An arginine on one helix of the target, a MarR family DNA-binding transcriptional regulator from Alphaproteobacteria, meets three binder side chains at once: two glutamates pair with its charge, and a phenylalanine rests against it. The binder is a 73-residue minibinder that presents two helices to the target. Every structure and outcome described here is a computed prediction, and none comes from a laboratory measurement.

Target sequence: MDVLELESFLPYRLYRLADAVSREFSKVYKDRHGLTRPEWRTLSGLGQRGTMTATALGEQSAMHKTKVSRAVAELERRRWLTRTTDENDRRVEHLTLTKAGLAAYREMVPLAKAFERELLAKLSASERAAISDGLAALEGALGKG

Starting design: SEDFEAMTKTELELKIVGAMQNLNAVETDYAEIIAIRHRYTPEELEKFLREEQVRIDENRALIAELTRVLNAK

Predicted starting complex, target first:
């Protein structure tokens, strides 16, 4: 009887690894600002790209609409973002970080980079190279390169 | 509505893995709502937990049905 060995099945391994890394990184934004993952993804999406709609945020971050809505509401309550109604369609709202929200995002950038450095420092130079080469190869094979 | 009875064992196994991943994600969301419950009014908390509970129940029911069909093959 053929059995799919999940522990060696690459799609499952990638899922579990990403989940594990994400949980460790979540400690950084939770400790610094008490943010949930959807709140961090909303903050970082707006910080990177500027003004976005809630729909674009959900698509970019692969987040369920209710999670996006809850995250936006919390950042708005903190006065970290504002809403602006689209001039041509009142059902569309554009979300933009305030000065305070942008400052919070900018504070998080060096912490995120430090997390990445500390994670990679646990690996040898050859292990880091192998991971980089392997990811690039998979991205190239999937047309992401 | 998909016809699980017509699926191969491999197709069913892949769907079970996906449903298990979804269940893990929703259970994590539920725990997070509890961890930050101080942010919510009692009404908001009840609503948000109920929304996630529906998703948990749906994923559990899906896993149970897929497993029943798989075992019958």

Binder helix 1 runs from the target's Y12 and Y15 to its loop at G34 and T36, while helix 2 faces the target's H64, T66 and that arginine, R70. Each variant is compared with the working design, the best so far, which is initially the starting sequence.

E51W, on helix 2, performs on a par with the working design in silico. The glutamate's salt bridge to target R70 gives way to tryptophan packing against target T66. Binder I33 and E52 also settle against R70, and E52 gains a hydrogen bond to T66, which may offset the lost charge pair. The replacement is not kept.

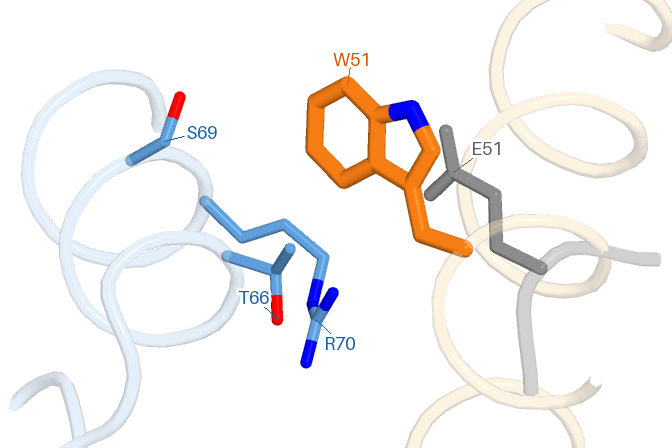
E51W beside target T66, S69 and R70, with the old side chain gray, the new one orange and target residues blue. These views use one predicted model apiece and draw its polar contacts as dashes; the text follows the consensus of the predictions, so the two can differ.

E51Q also makes no appreciable difference. Glutamine exchanges the salt bridge for a hydrogen bond to target R70 and leans on target T66. A charge at position 51 thus appears dispensable, though E51 stays.

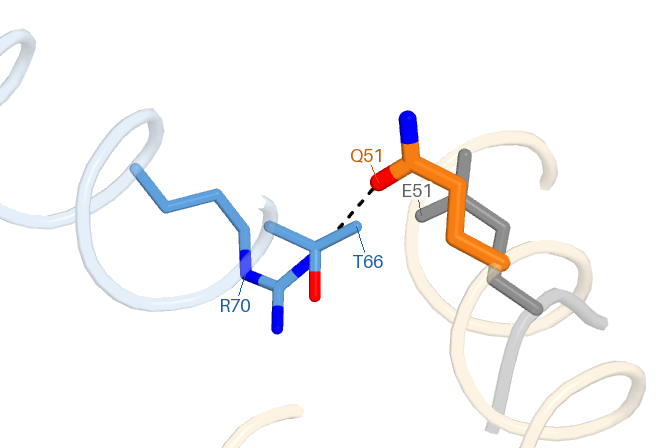
E51Q with target T66 and R70.

On helix 1, E32Q ties with the working design. Glutamate and glutamine both lie against target T36, a contact that presumably depends on their shared shape more than on charge. E32 is retained.

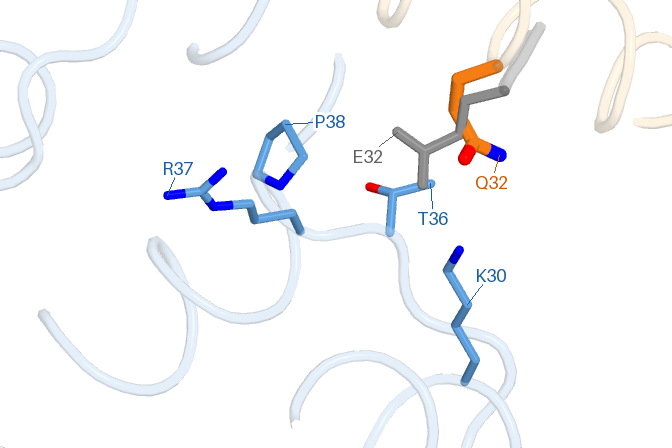
E32Q with target K30, T36, R37 and P38.

D29Q underperforms in silico and is set aside. The aspartate, on helix 1, sits against target K67 and forms a salt bridge with it, whereas the variant cannot be placed reliably on the target. Loss of the charge pair is a plausible cause, although glutamine is also longer.

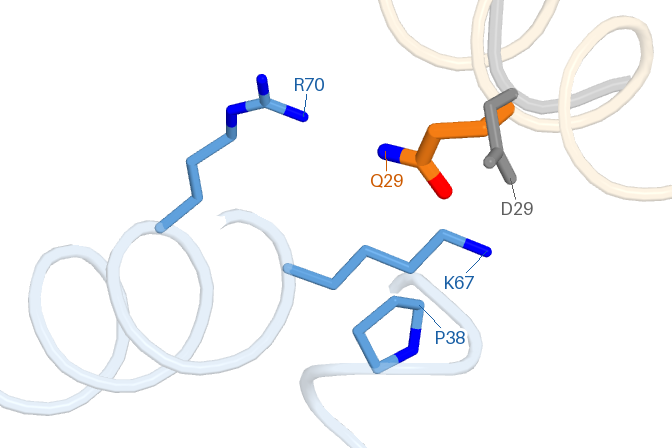
D29Q with target P38, K67 and R70.

The helix 2 replacement E52M underperforms too, so E52 remains. Methionine cannot reproduce the glutamate's salt bridge to target R70, and the modelled binding mode becomes uncertain. The two binder glutamates that share this arginine seem to be of unequal importance.

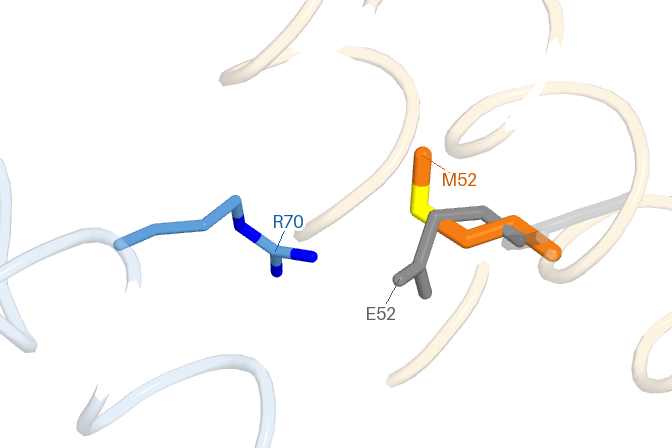
E52M with target R70.

K9R leaves performance unchanged and is not adopted. Neither lysine nor arginine makes a lasting target contact from this spot on helix 1, which probably explains the indifference.

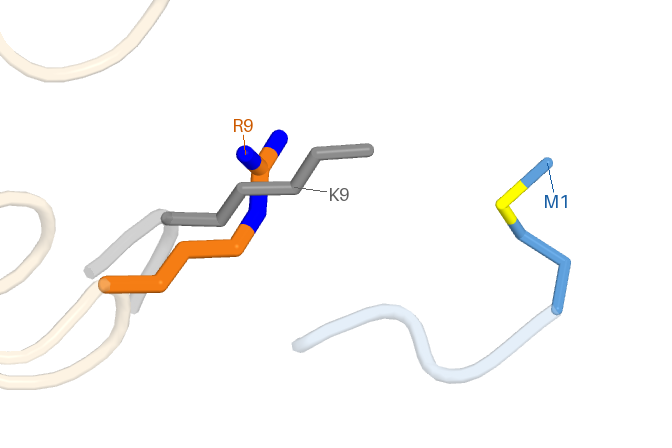
K9R with target M1.

With R39T, the binder underperforms by a wide margin in silico. Its helix 1 arginine donates a hydrogen bond to the backbone of target G34, bridges to target E39 and E74, and lies against E74, all despite the like charge of target R78 nearby. The variant has no dependable placement, but short, neutral threonine is unlikely to span these partners. R39 stays.

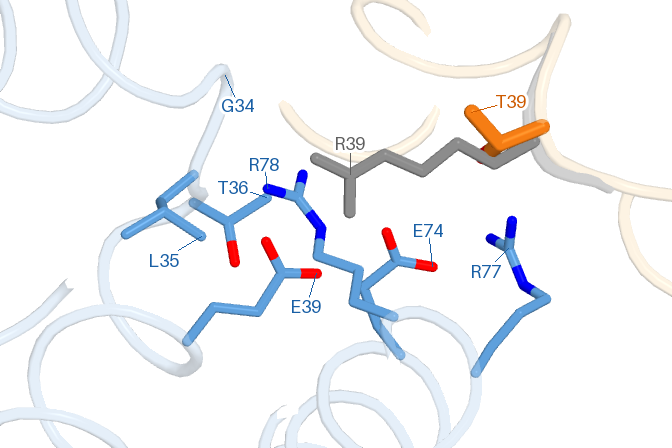
R39T, laid onto the earlier design's pose, with target G34, E39, E74 and R78.

L14V comes out level with the working design. Leucine on helix 1 only grazes target F9, while valine packs against it. The added contact brings no evident benefit, and L14 is kept.

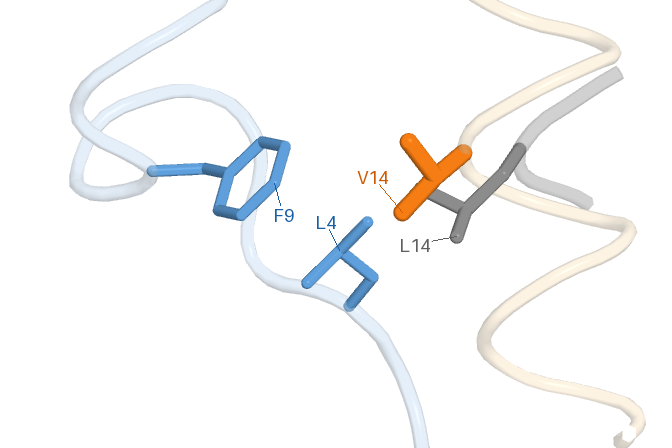
L14V with target L4 and F9.

N24D neither outperforms nor underperforms. The helix 1 asparagine hydrogen-bonds to target Y15, but aspartate finds no regular partner, and binder R39 also loses its salt bridge to target E74. The contacts do not explain why these losses are tolerated. The working design stands.

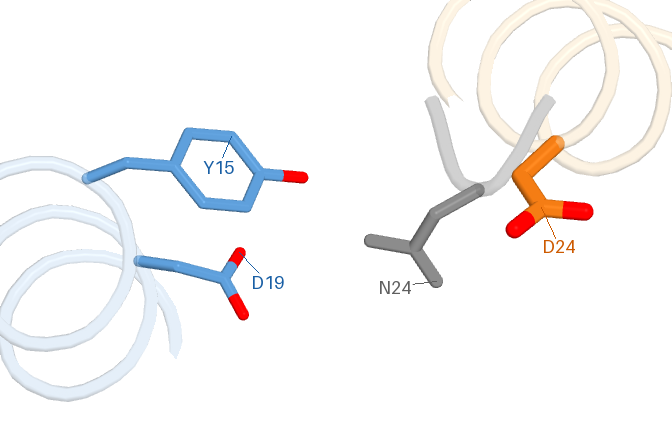
N24D with target Y15 and D19.

N24S likewise matches the working design in silico. Serine's hydroxyl preserves the hydrogen bond to target Y15, suggesting that a smaller polar group can do the same job. N24 remains.

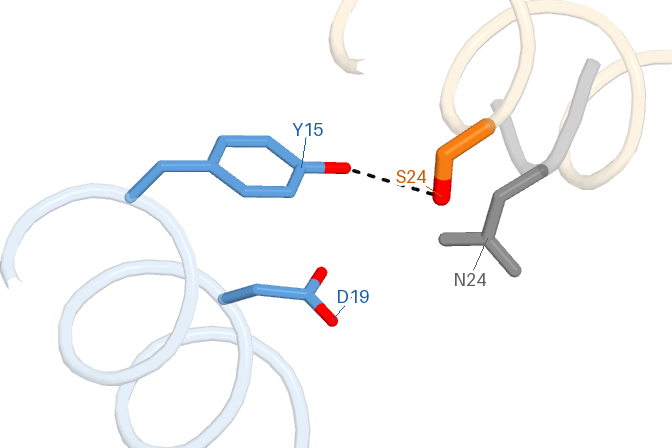
N24S with target Y15 and D19.

E52Y underperforms and is dropped. Tyrosine removes the charge that pairs with target R70, and the prediction settles on no clear arrangement of the complex. Since both a flexible thioether and an aromatic ring fall short here, the carboxylate is probably what counts.

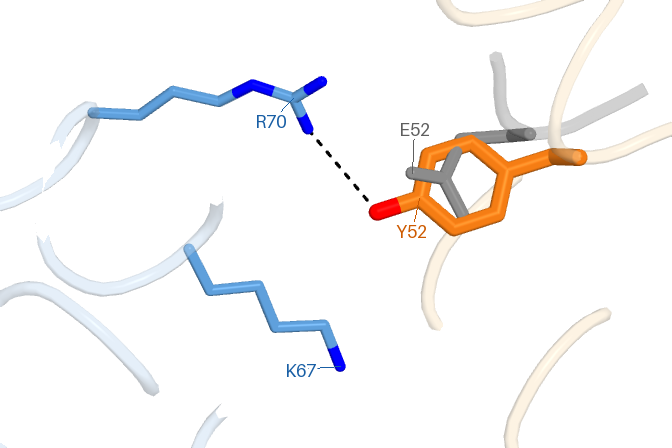
E52Y with target K67 and R70.

R39K underperforms in silico, leaving arginine in place. Lysine retains the positive charge, yet the variant's position on the target is uncertain. The likely inference is that engaging target G34, E39 and E74 together takes the reach and multiple hydrogen-bond donors of arginine's guanidinium group.

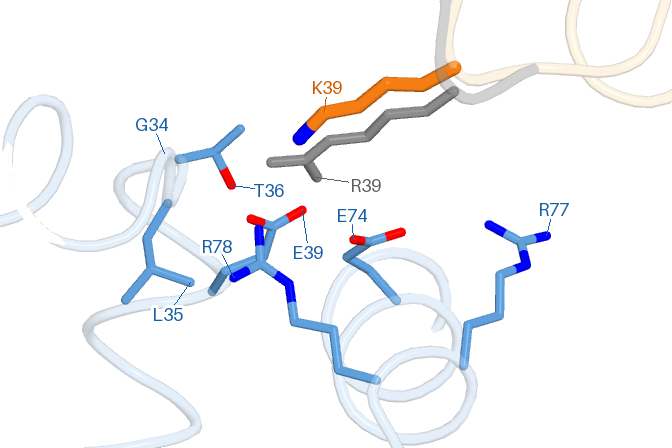
R39K with target G34, E39, E74 and R78.

R55W outperforms the working design in silico and is carried forward. On helix 2, arginine hydrogen-bonds to target H64 and T66 and rests on H64. Tryptophan gives up those bonds but lies across target H64, T66 and K67. Elsewhere, binder E32 gains a salt bridge to target K30 and a hydrogen bond to the backbone of target R37, while binder E52 gains a bridge to K67. The broad indole ring may seat the binder in a way that benefits both helices.

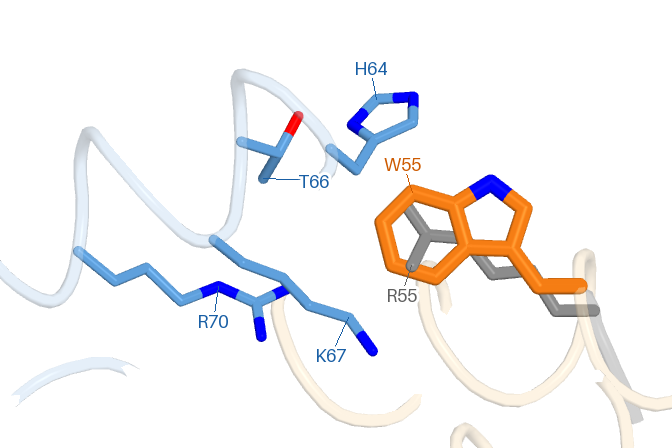
R55W with target H64, T66, K67 and R70.

Added to R55W, E13K outperforms in silico and joins the working design. The helix 1 glutamate touches target L4, whereas lysine lies against target F9. Its methylene groups may suit the aromatic ring, and its positive charge may be more welcome near the target's acidic D2 and E5.

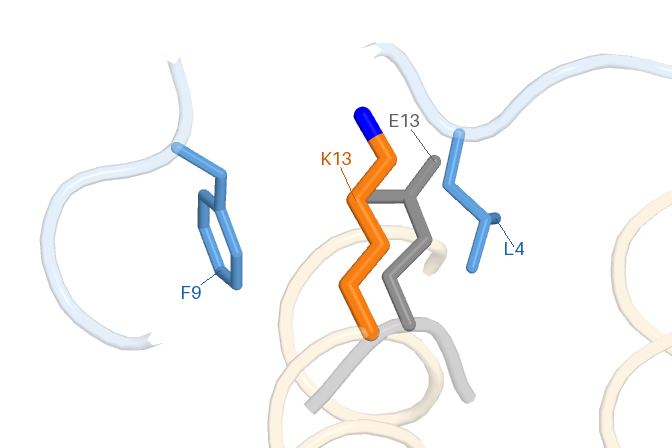
E13K with target L4 and F9.

V17M underperforms heavily. Methionine contacts target F9 and Y12 just as valine does, but three of its helix 1 neighbours lose their packing: K13 with target F9, L14 with target P11, and M20 with target L6. The longer side chain seems to prop the helix away from this hydrophobic patch. V17 is retained.

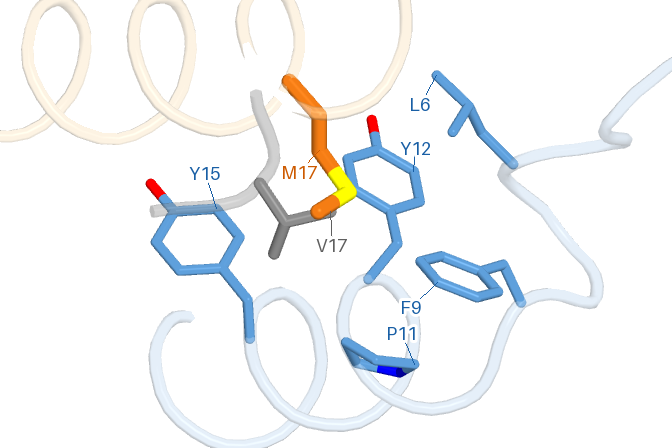
V17M with target L6, F9, P11 and Y12.

One helical turn along, Q21I underperforms in silico and is discarded. Both glutamine and isoleucine rest against target Y15, so the contacts leave the difference unexplained.

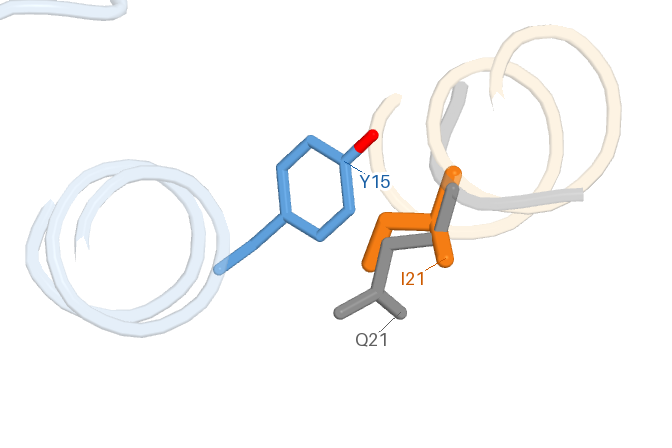
Q21I with target Y15.

The N24F variant greatly underperforms the working design. Asparagine by now hydrogen-bonds to target Y15, D19 and R23 as well as packing against Y15, and phenylalanine keeps only the packing. Aspartate and serine are tolerated in the starting background, so the penalty probably reflects a bulky nonpolar ring in a polar site, along with the loss of a now richer network. N24 stays.

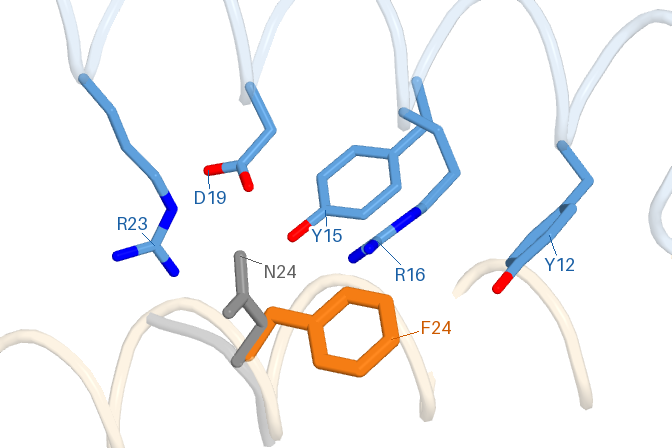
N24F with target Y15, D19 and R23.

V26D outperforms in silico and is adopted. Valine on helix 1 only brushes target K67, whereas aspartate forms a salt bridge with it, plausibly making better use of this basic surface. Binder V17 gains packing against target Y15, the backbone of binder M20 hydrogen-bonds to the same tyrosine, and binder D29 meets target P38. Binder N24 loses its packing against Y15.

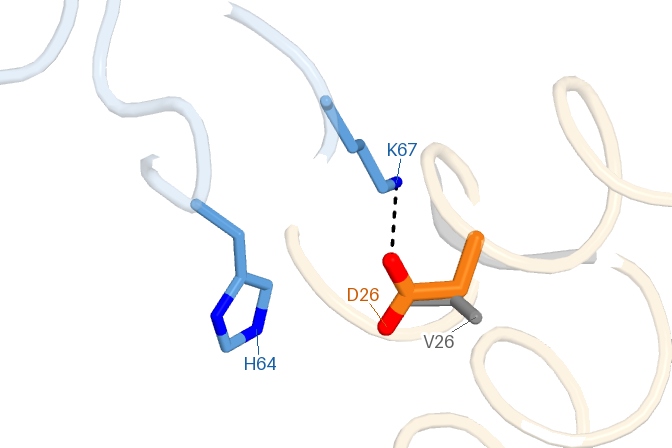
V26D with target H64 and K67.

The best design overall is E13K/V26D/R55W. It far outperforms the starting design in silico, and its interface is predicted with confidence.

Final sequence: SEDFEAMTKTELKLKIVGAMQNLNADETDYAEIIAIRHRYTPEELEKFLREEQVWIDENRALIAELTRVLNAK

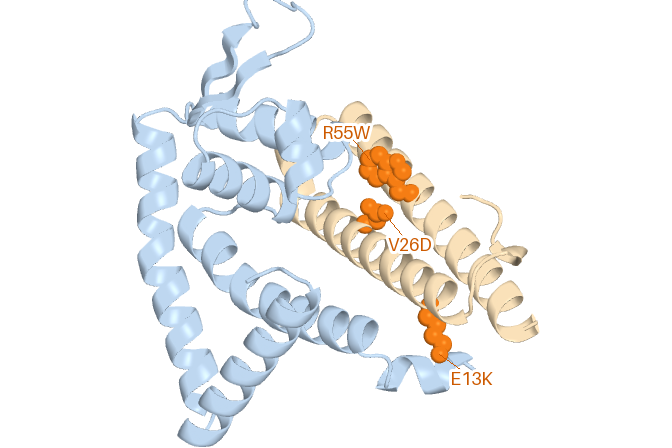
The final complex, with the target pale blue, the binder pale orange and the side chains that differ from the start as orange spheres.

The predictions favor a binder that meets the target's basic residues with carboxylates. Binder D26, D29 and E52 all pair with target K67, with D29 also reaching target R37 and E52 target R70. The neutral replacements tried at 29 and 52 are best avoided, while the charges at 32 and 51 appear optional, at least in the starting background. Beside this cluster, position 55 does better with a broad aromatic ring over target H64, T66 and K67. Binder position 39 calls for arginine to engage target G34, E39 and E74, and even lysine is a poorer substitute.

Toward the other end of helix 1, the predictions favor lysine at 13, which in the final model lies on target L6 and F9 and pairs with target E5. They prefer compact valine to methionine at 17, against target F9, Y12 and Y15, and glutamine to isoleucine at 21. At 24, facing target D19 and R23, they favor a small polar side chain and penalize a bulky nonpolar ring.